The target is a DUF7662 domain-containing protein from Alphaproteobacteria.

Target sequence: MAKYDPLADYLARSDKVRVSLTFDQIGELVGGLPPTAYEKNEWWANEDVRTTRHAQCKSWQRAGYKVSVDRCARIATFARTA

Starting nanobody, numbered sequentially rather than by an antibody scheme: EVQLVESGGGVVQPGGSLRLSCAASGFTSSSDDVYWYRQAAGIERELIAYILGRGPGRYVDSVKGRFTISRDNSENTMYLQMNSLRAEDTGLYYCARTRVSSSSDDEETVGPFHWGQGTLVTVSS

A model of the two together, with the target as the first chain:
């Protein structure tokens, strides 16, 4: 099981267009978030899954979602694509 | 409010088995997500097994094939069957439970995790 697989599993189970989790809830699922997740929006970028080396980005996009974040509130909102 | 109580921990020899139980009281649902975590000394708590709603058990590689998570919705109880135990399985085992805190036709927000107090498993000869 890869580090971000539990997040992908959670999102793949949902039938909702938008799913919100706090950074701490995501951390519980994946064994902690790195400091850059709290510090920089770039950590959450929806990069092209075919070329990115970032496993977190692969996890939510392979589940069919793109993320937007409010780092002040520490909330990630995953929106289903297509 | 939901309260979780773990039981079944103890001292066991390597290769042995234990079955942990996590009894829930208060409002629960068969669509709740259920989790087992463990924490060894000096290490952050790690997720080891989970069931999302009515889905299948999922496992981290270090326990896959040795541990089995299950739930009995009629008793509001979940279990962790631990076989072929190793010294590195020693630690405090927590159950956890989450549910949706708000939901509409097109969106949901995940609610807080509810945690048990933990049950100690010691694998030692």
């Amino acid at each position: 099981m890869a580090k971000y697989d539990p997040l992908a599993d959670y999102l793949a189970r949902s039938d909702k267009v938008r799913v919100s989790l706090t950074f701490d809830q995501i951390g519980e699922l994946v064994g902690g978030l790195p400091p850059t997740a709290y510090e920089k929006n770039e950590w959450w970028a929806n990069e092209d899954v075919r070329t990115t080396r970032h496993a977190q980005c692969k996890s939510w996009q392979r589940a069919g979602y793109k993320v937007s974040v409010d780092r002040c509130a520490r909330i990630a909102t995953f929106a289903r694509t297509a | 409010e939901v309260q979780l109580v773990e039981s079944g921990g103890g001292v066991v020899q390597p290769g042995g088995s234990l079955r942990l139980s996590c009894a829930a009281s208060g409002f629960t649902s068969s669509s709740d997500d259920v989790y087992w975590y463990r924490q060894a000394a000096g290490i952050e708590r790690e997720l080891i097994a989970y069931i999302l709603g009515r889905g299948p058990g999922r496992y981290v590689d270090s326990v896959k094939g040795r541990f089995t998570i299950s739930r009995d919705n009629s008793e509001n109880t979940m279990y962790l069957q631990m076989n072929s135990l190793r010294a590195e399985d020693t630690g405090l085992y927590y159950c956890a439970r989450t549910r949706v805190s708000s939901s509409s036709d097109d969106e949901e927000t995940v609610g807080p995790f509810h945690w048990g107090q933990g049950t100690l498993v010691t694998v030692s000869s």

All structures and outcomes here come from computed predictions, not from measurements.

## Step 1: D106P

For D106P, the predicted binding verdict is strongly unfavorable. In the parent sequence, CDR3 residue D106 rests against target V17 and forms main-chain hydrogen bonds with target V17 and R18. The variant cannot be placed reliably on the target. Proline lacks an amide hydrogen and restricts the backbone, which probably disrupts this pairing.

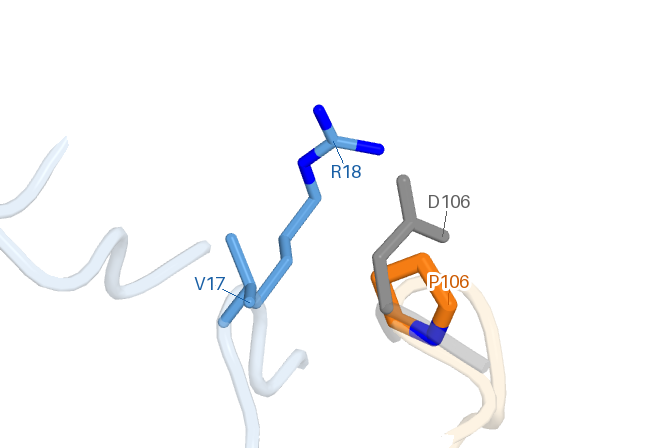
D106P near target V17 and R18, with the old side chain gray, the new one orange and target residues blue. In every panel, a dashed line is a polar contact in that particular model; only those that persist from model to model count as bonds in the text.

## Step 2: G55R

The predicted effect of G55R on binding is positive. G55 in CDR2 makes no steady contact, whereas arginine hydrogen-bonds to the backbone of target A12 and lies against target R13. Binder F113 also gains contact with target L29. The long side chain seems to extend the interface along the helix, and G55R joins the parent sequence.

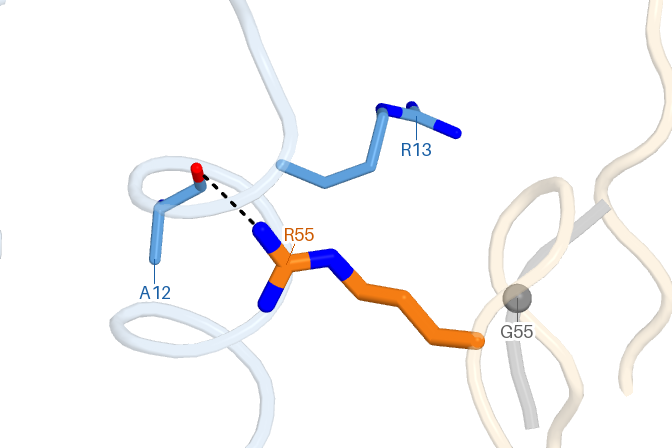
G55R with target A12 and R13.

## Step 3: F113I

When F113I is modeled, the complex is greatly destabilized. The CDR3 phenylalanine covers target Q25, E28 and L29, while isoleucine reaches only E28. A smaller, branched side chain apparently cannot span this helical surface as the flat ring does, so F113 stays.

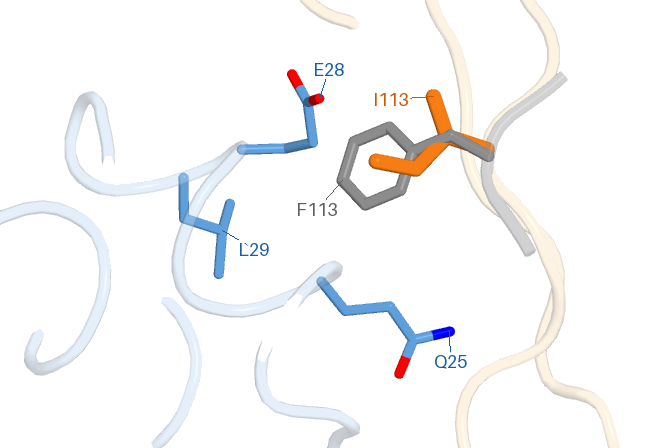
F113I with target Q25, E28 and L29.

## Step 4: Y35D

The Y35D variant shows much poorer predicted binding. Y35 in CDR1 sits against target L29, and with aspartate no dependable binding mode emerges. Replacing an aromatic ring with a short, charged group beside a leucine likely sacrifices hydrophobic contact and makes burial costly. The mutation is dropped.

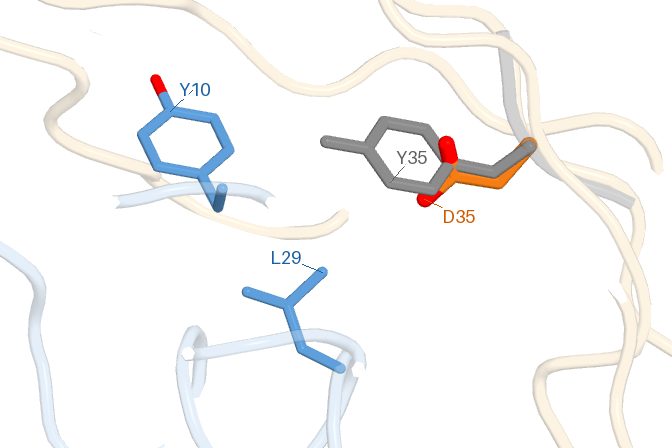
Y35D, overlaid on the parent's pose, with target Y10 and L29.

## Step 5: E107Y

For E107Y, the computed binding verdict is unfavorable. E107 in CDR3 lies against target R18 and forms a salt bridge with it. Tyrosine keeps the packing but trades the salt bridge for a hydrogen bond to target S20. The bulky ring may fit this strand less well, although the contacts do not establish the cause. E107 is retained.

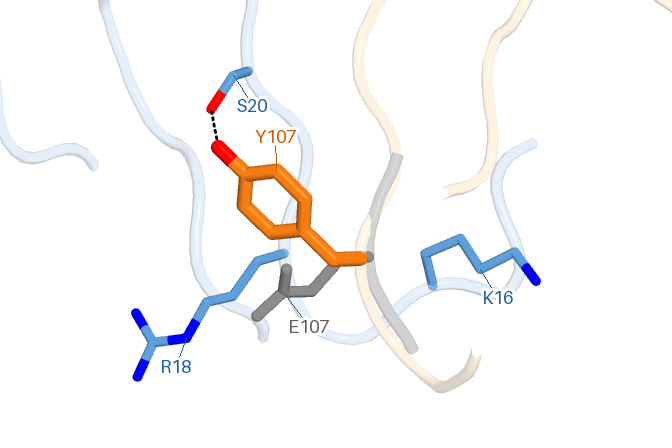
E107Y with target K16, R18 and S20.

## Step 6: D106E

The predicted effect of D106E on binding is neutral. Glutamate preserves the packing against target V17 and the main-chain bonds to V17 and R18, and adds a salt bridge to R18 without evident benefit. Together with D106P, this suggests that the position contributes mainly through its backbone. The parent sequence keeps D106.

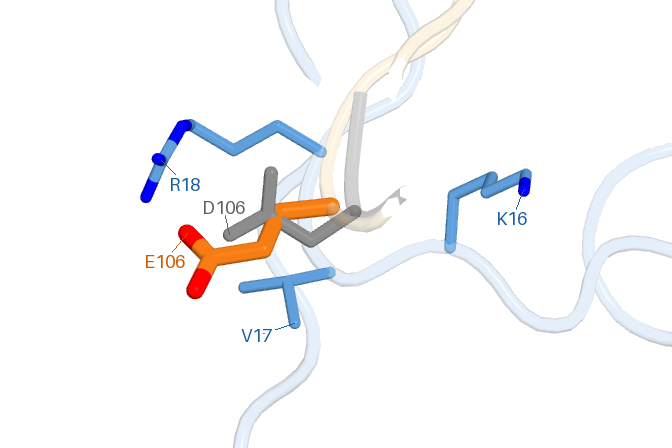
D106E with target K16, V17 and R18.

## Step 7: Y50M

When Y50M is modeled, the complex is severely destabilized. Y50 in CDR2 contacts target M1, P6 and D9 and hydrogen-bonds to D9, whereas the variant has no well-defined placement. Methionine offers neither a rigid ring nor a hydroxyl, and either loss could be responsible. Y50 stays.

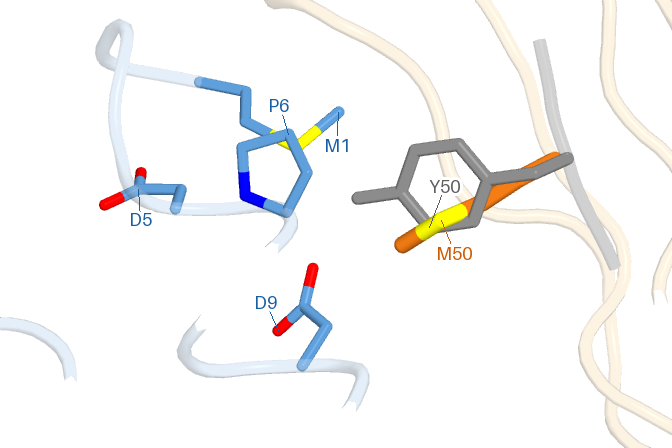
Y50M with target M1, D5, P6 and D9.

## Step 8: L52Y

The L52Y variant shows better predicted binding. Like leucine, tyrosine at this CDR2 position nestles against target D9, Y10 and R13, but it also hydrogen-bonds to the backbone of target P6. Adding a polar anchor while preserving the packing plausibly explains the gain. The parent sequence becomes G55R+L52Y.

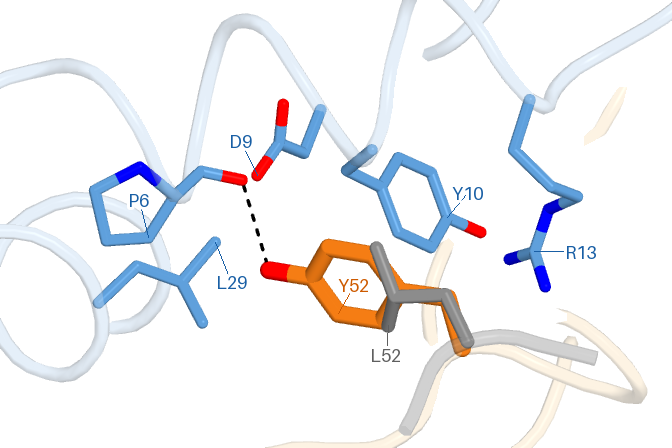
L52Y with target P6, D9, Y10, R13 and L29.

## Step 9: Y50M

For Y50M on the updated parent sequence, the predicted binding verdict is again strongly unfavorable. The mutation removes the tyrosine that covers target M1, P6 and D9 and bonds to D9, and no reliable complex results. The added tyrosine at binder position 52 evidently does not compensate, so Y50 remains.

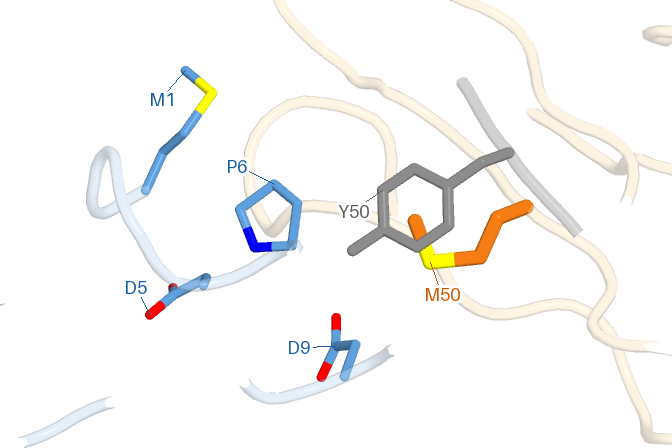
Y50M alongside target M1, D5, P6 and D9.

## Step 10: V110P

The computed effect of V110P on binding is strongly negative. V110 in CDR3 packs against target Y10, L21 and Q25, while its backbone hydrogen-bonds to Q25 and to the main chain of target S20. The variant finds no convincing position and is discarded. As at binder position 106, proline probably interrupts the strand-like pairing.

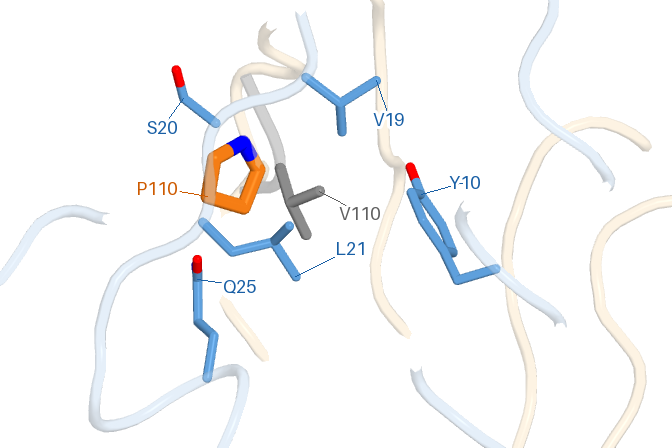
V110P, overlaid on the parent's pose, with target Y10, S20, L21 and Q25.

## Step 11: Y59I

When Y59I is modeled, the complex is greatly destabilized. Either residue at this CDR2 position only grazes target M1. Elsewhere, binder V60 and D61 gain packing against M1, and binder F113 loses contact with target L29. These small changes do not explain so large a decline. Y59 is kept.

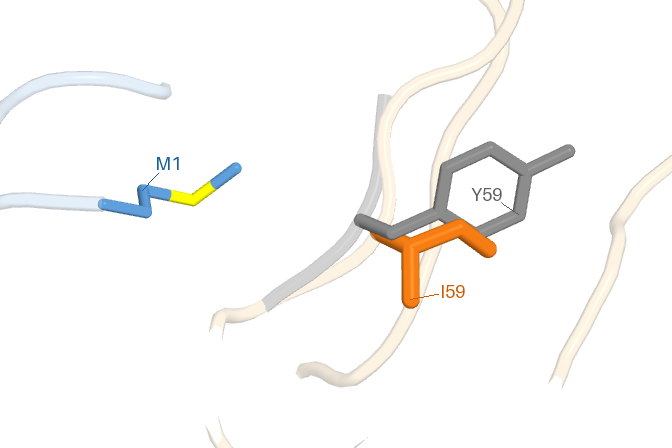
Y59I with target M1.

## Step 12: Y50L

The Y50L variant shows much poorer predicted binding. Tyrosine's contacts with target M1, P6 and D9 give way to an uncertain placement of the whole binder. Since leucine fares as methionine does, hydrophobicity alone appears insufficient here, and the parent sequence is unchanged.

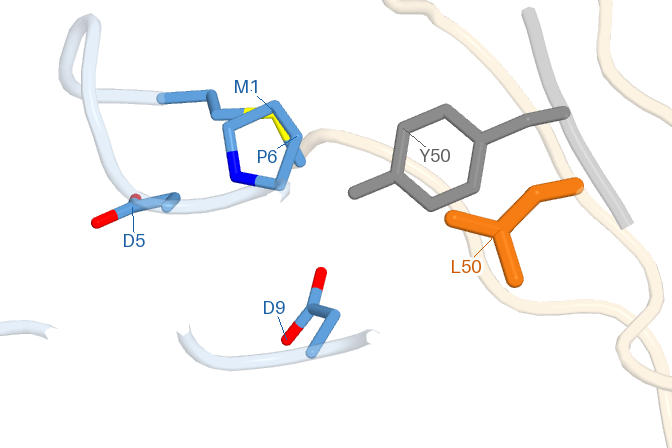
Y50L with target M1, D5, P6 and D9.

## Step 13: R58E

For R58E, the predicted binding verdict is strongly unfavorable. R58 in CDR2 touches target M1 and forms a salt bridge with target D9, whereas glutamate holds no steady contact. The binder shifts: its framework residues Y37 and R45 lose, respectively, their packing and salt bridge with target E28, and its E108 no longer packs against target V19. Repulsion from D9 is a likely trigger. R58 stays.

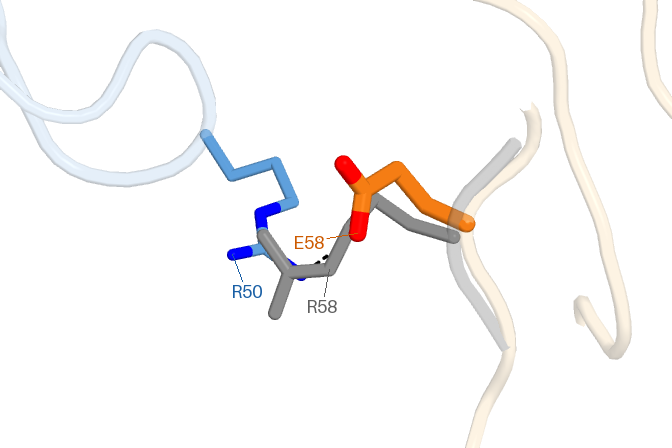
R58E, with the parent binder overlaid on the new pose and target R50 shown.

## Step 14: E107D

The computed effect of E107D on binding is strongly negative. E107 packs and pairs its charge with target R18, but the aspartate variant cannot be positioned with confidence and is not kept. The mutation preserves the charge and removes only a methylene group, so the contacts do not account for the size of the effect.

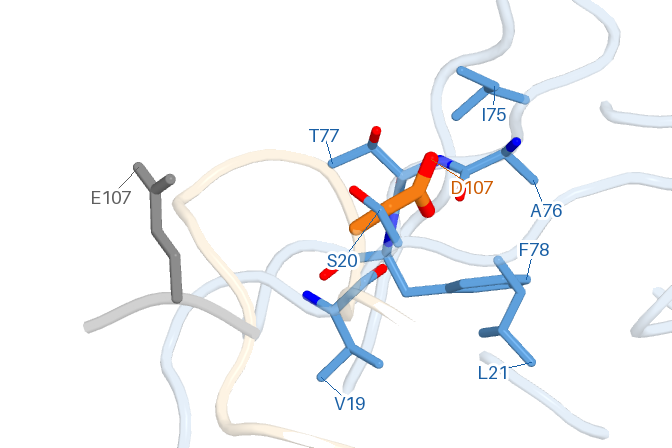
E107D, overlaid on the parent's pose, with target V19 to L21 and I75 to F78.

## Step 15: V110M

When V110M is modeled, the complex is stabilized. Methionine keeps valine's packing against target Y10, L21 and Q25 and its backbone bonds to S20 and Q25. Nearby, binder E108 gains a salt bridge to target R13 and loses its hydrogen bond to target Y10, while binder F113 loses contact with target L29. The longer, flexible side chain may fill this largely hydrophobic patch better. V110M is carried forward.

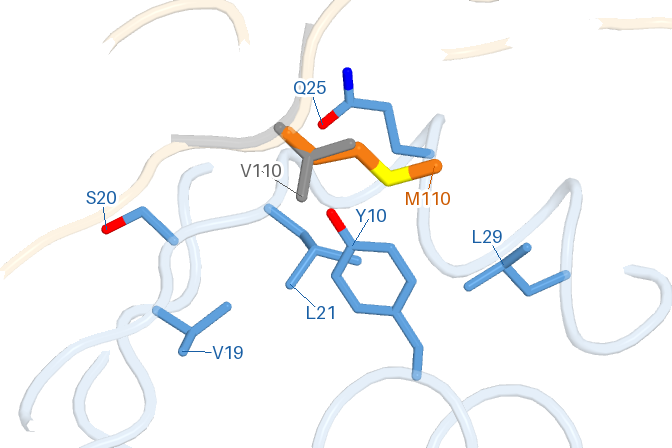
V110M with target Y10, S20, L21, Q25 and L29.

## Step 16: E107A

The E107A variant shows essentially unchanged predicted binding. Alanine still touches target R18 but cannot form the salt bridge, and binder E108 loses its bridge to target R13. Both bridges thus seem dispensable in this background, which makes ring bulk a more plausible explanation for E107Y than lost charge. The parent sequence keeps E107.

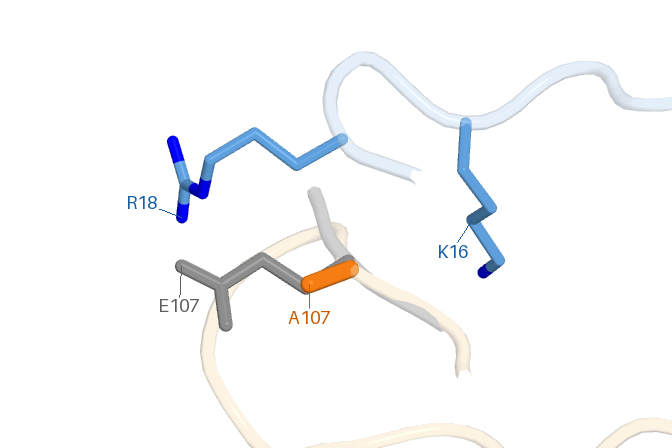
E107A with target K16 and R18.

## Step 17: E107D

For E107D on the parent sequence containing M110, the predicted binding verdict is neutral. Aspartate maintains the packing and salt bridge with target R18, while binder E108 loses its bridge to target R13. Only V110M separates this variant from that of step 14, so methionine may make the interface more tolerant, or the earlier result may reflect uncertainty in the prediction. The mutation is not adopted.

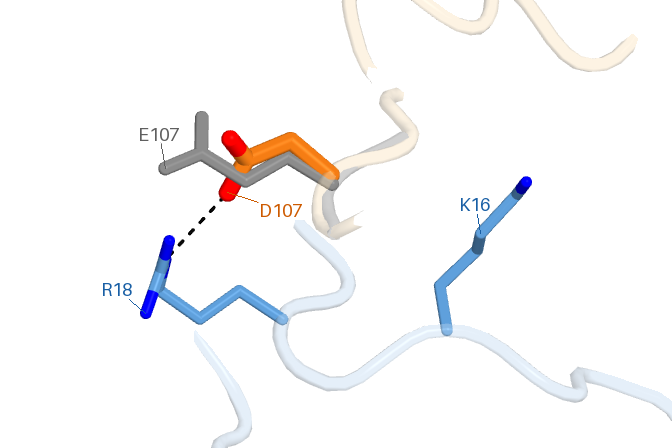
E107D with target K16 and R18.

## Final design

The best design is L52Y+G55R+V110M. Its interface is modeled with confidence, and its predicted binding is far better than that of the starting nanobody.

Final sequence: EVQLVESGGGVVQPGGSLRLSCAASGFTSSSDDVYWYRQAAGIERELIAYIYGRRPGRYVDSVKGRFTISRDNSENTMYLQMNSLRAEDTGLYYCARTRVSSSSDDEETMGPFHWGQGTLVTVSS

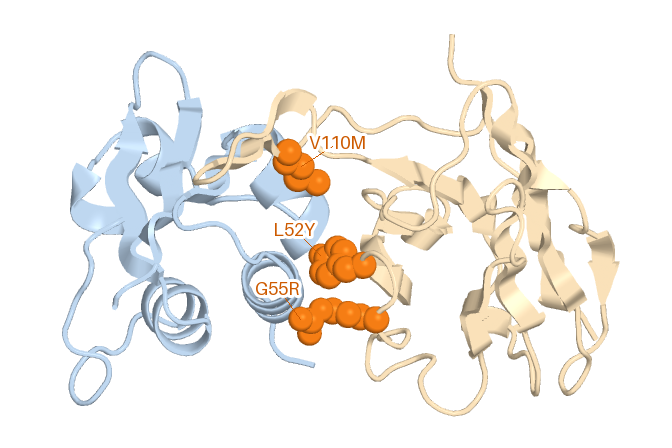
The final complex, with the target pale blue, the binder pale orange and the side chains that differ from the start as orange spheres.

## What the target wants from a binder

The predictions favor a CDR3 whose backbone, at binder positions 106, 108 and 110, pairs with target V17, R18 and S20. Position 106 accepts aspartate or glutamate, and position 110 prefers methionine to valine against target Y10 and L21. With M110 present, position 107 tolerates glutamate, aspartate or alanine.

Against the target's helices, the predictions favor aromatic side chains: binder Y35 on target L29, F113 across target Q25 and E28, and Y50 and Y52 combining packing with hydrogen bonds to target D9 and P6. Arginine suits binder position 55, where it reaches the backbone of target A12, and position 58, where it complements target D9.

They disfavor proline at binder positions 106 and 110, aliphatic replacements for Y50 and F113, acidic residues at 35 and 58, and tyrosine at 107. They also favor keeping Y59 over isoleucine, despite its minimal contact with the target.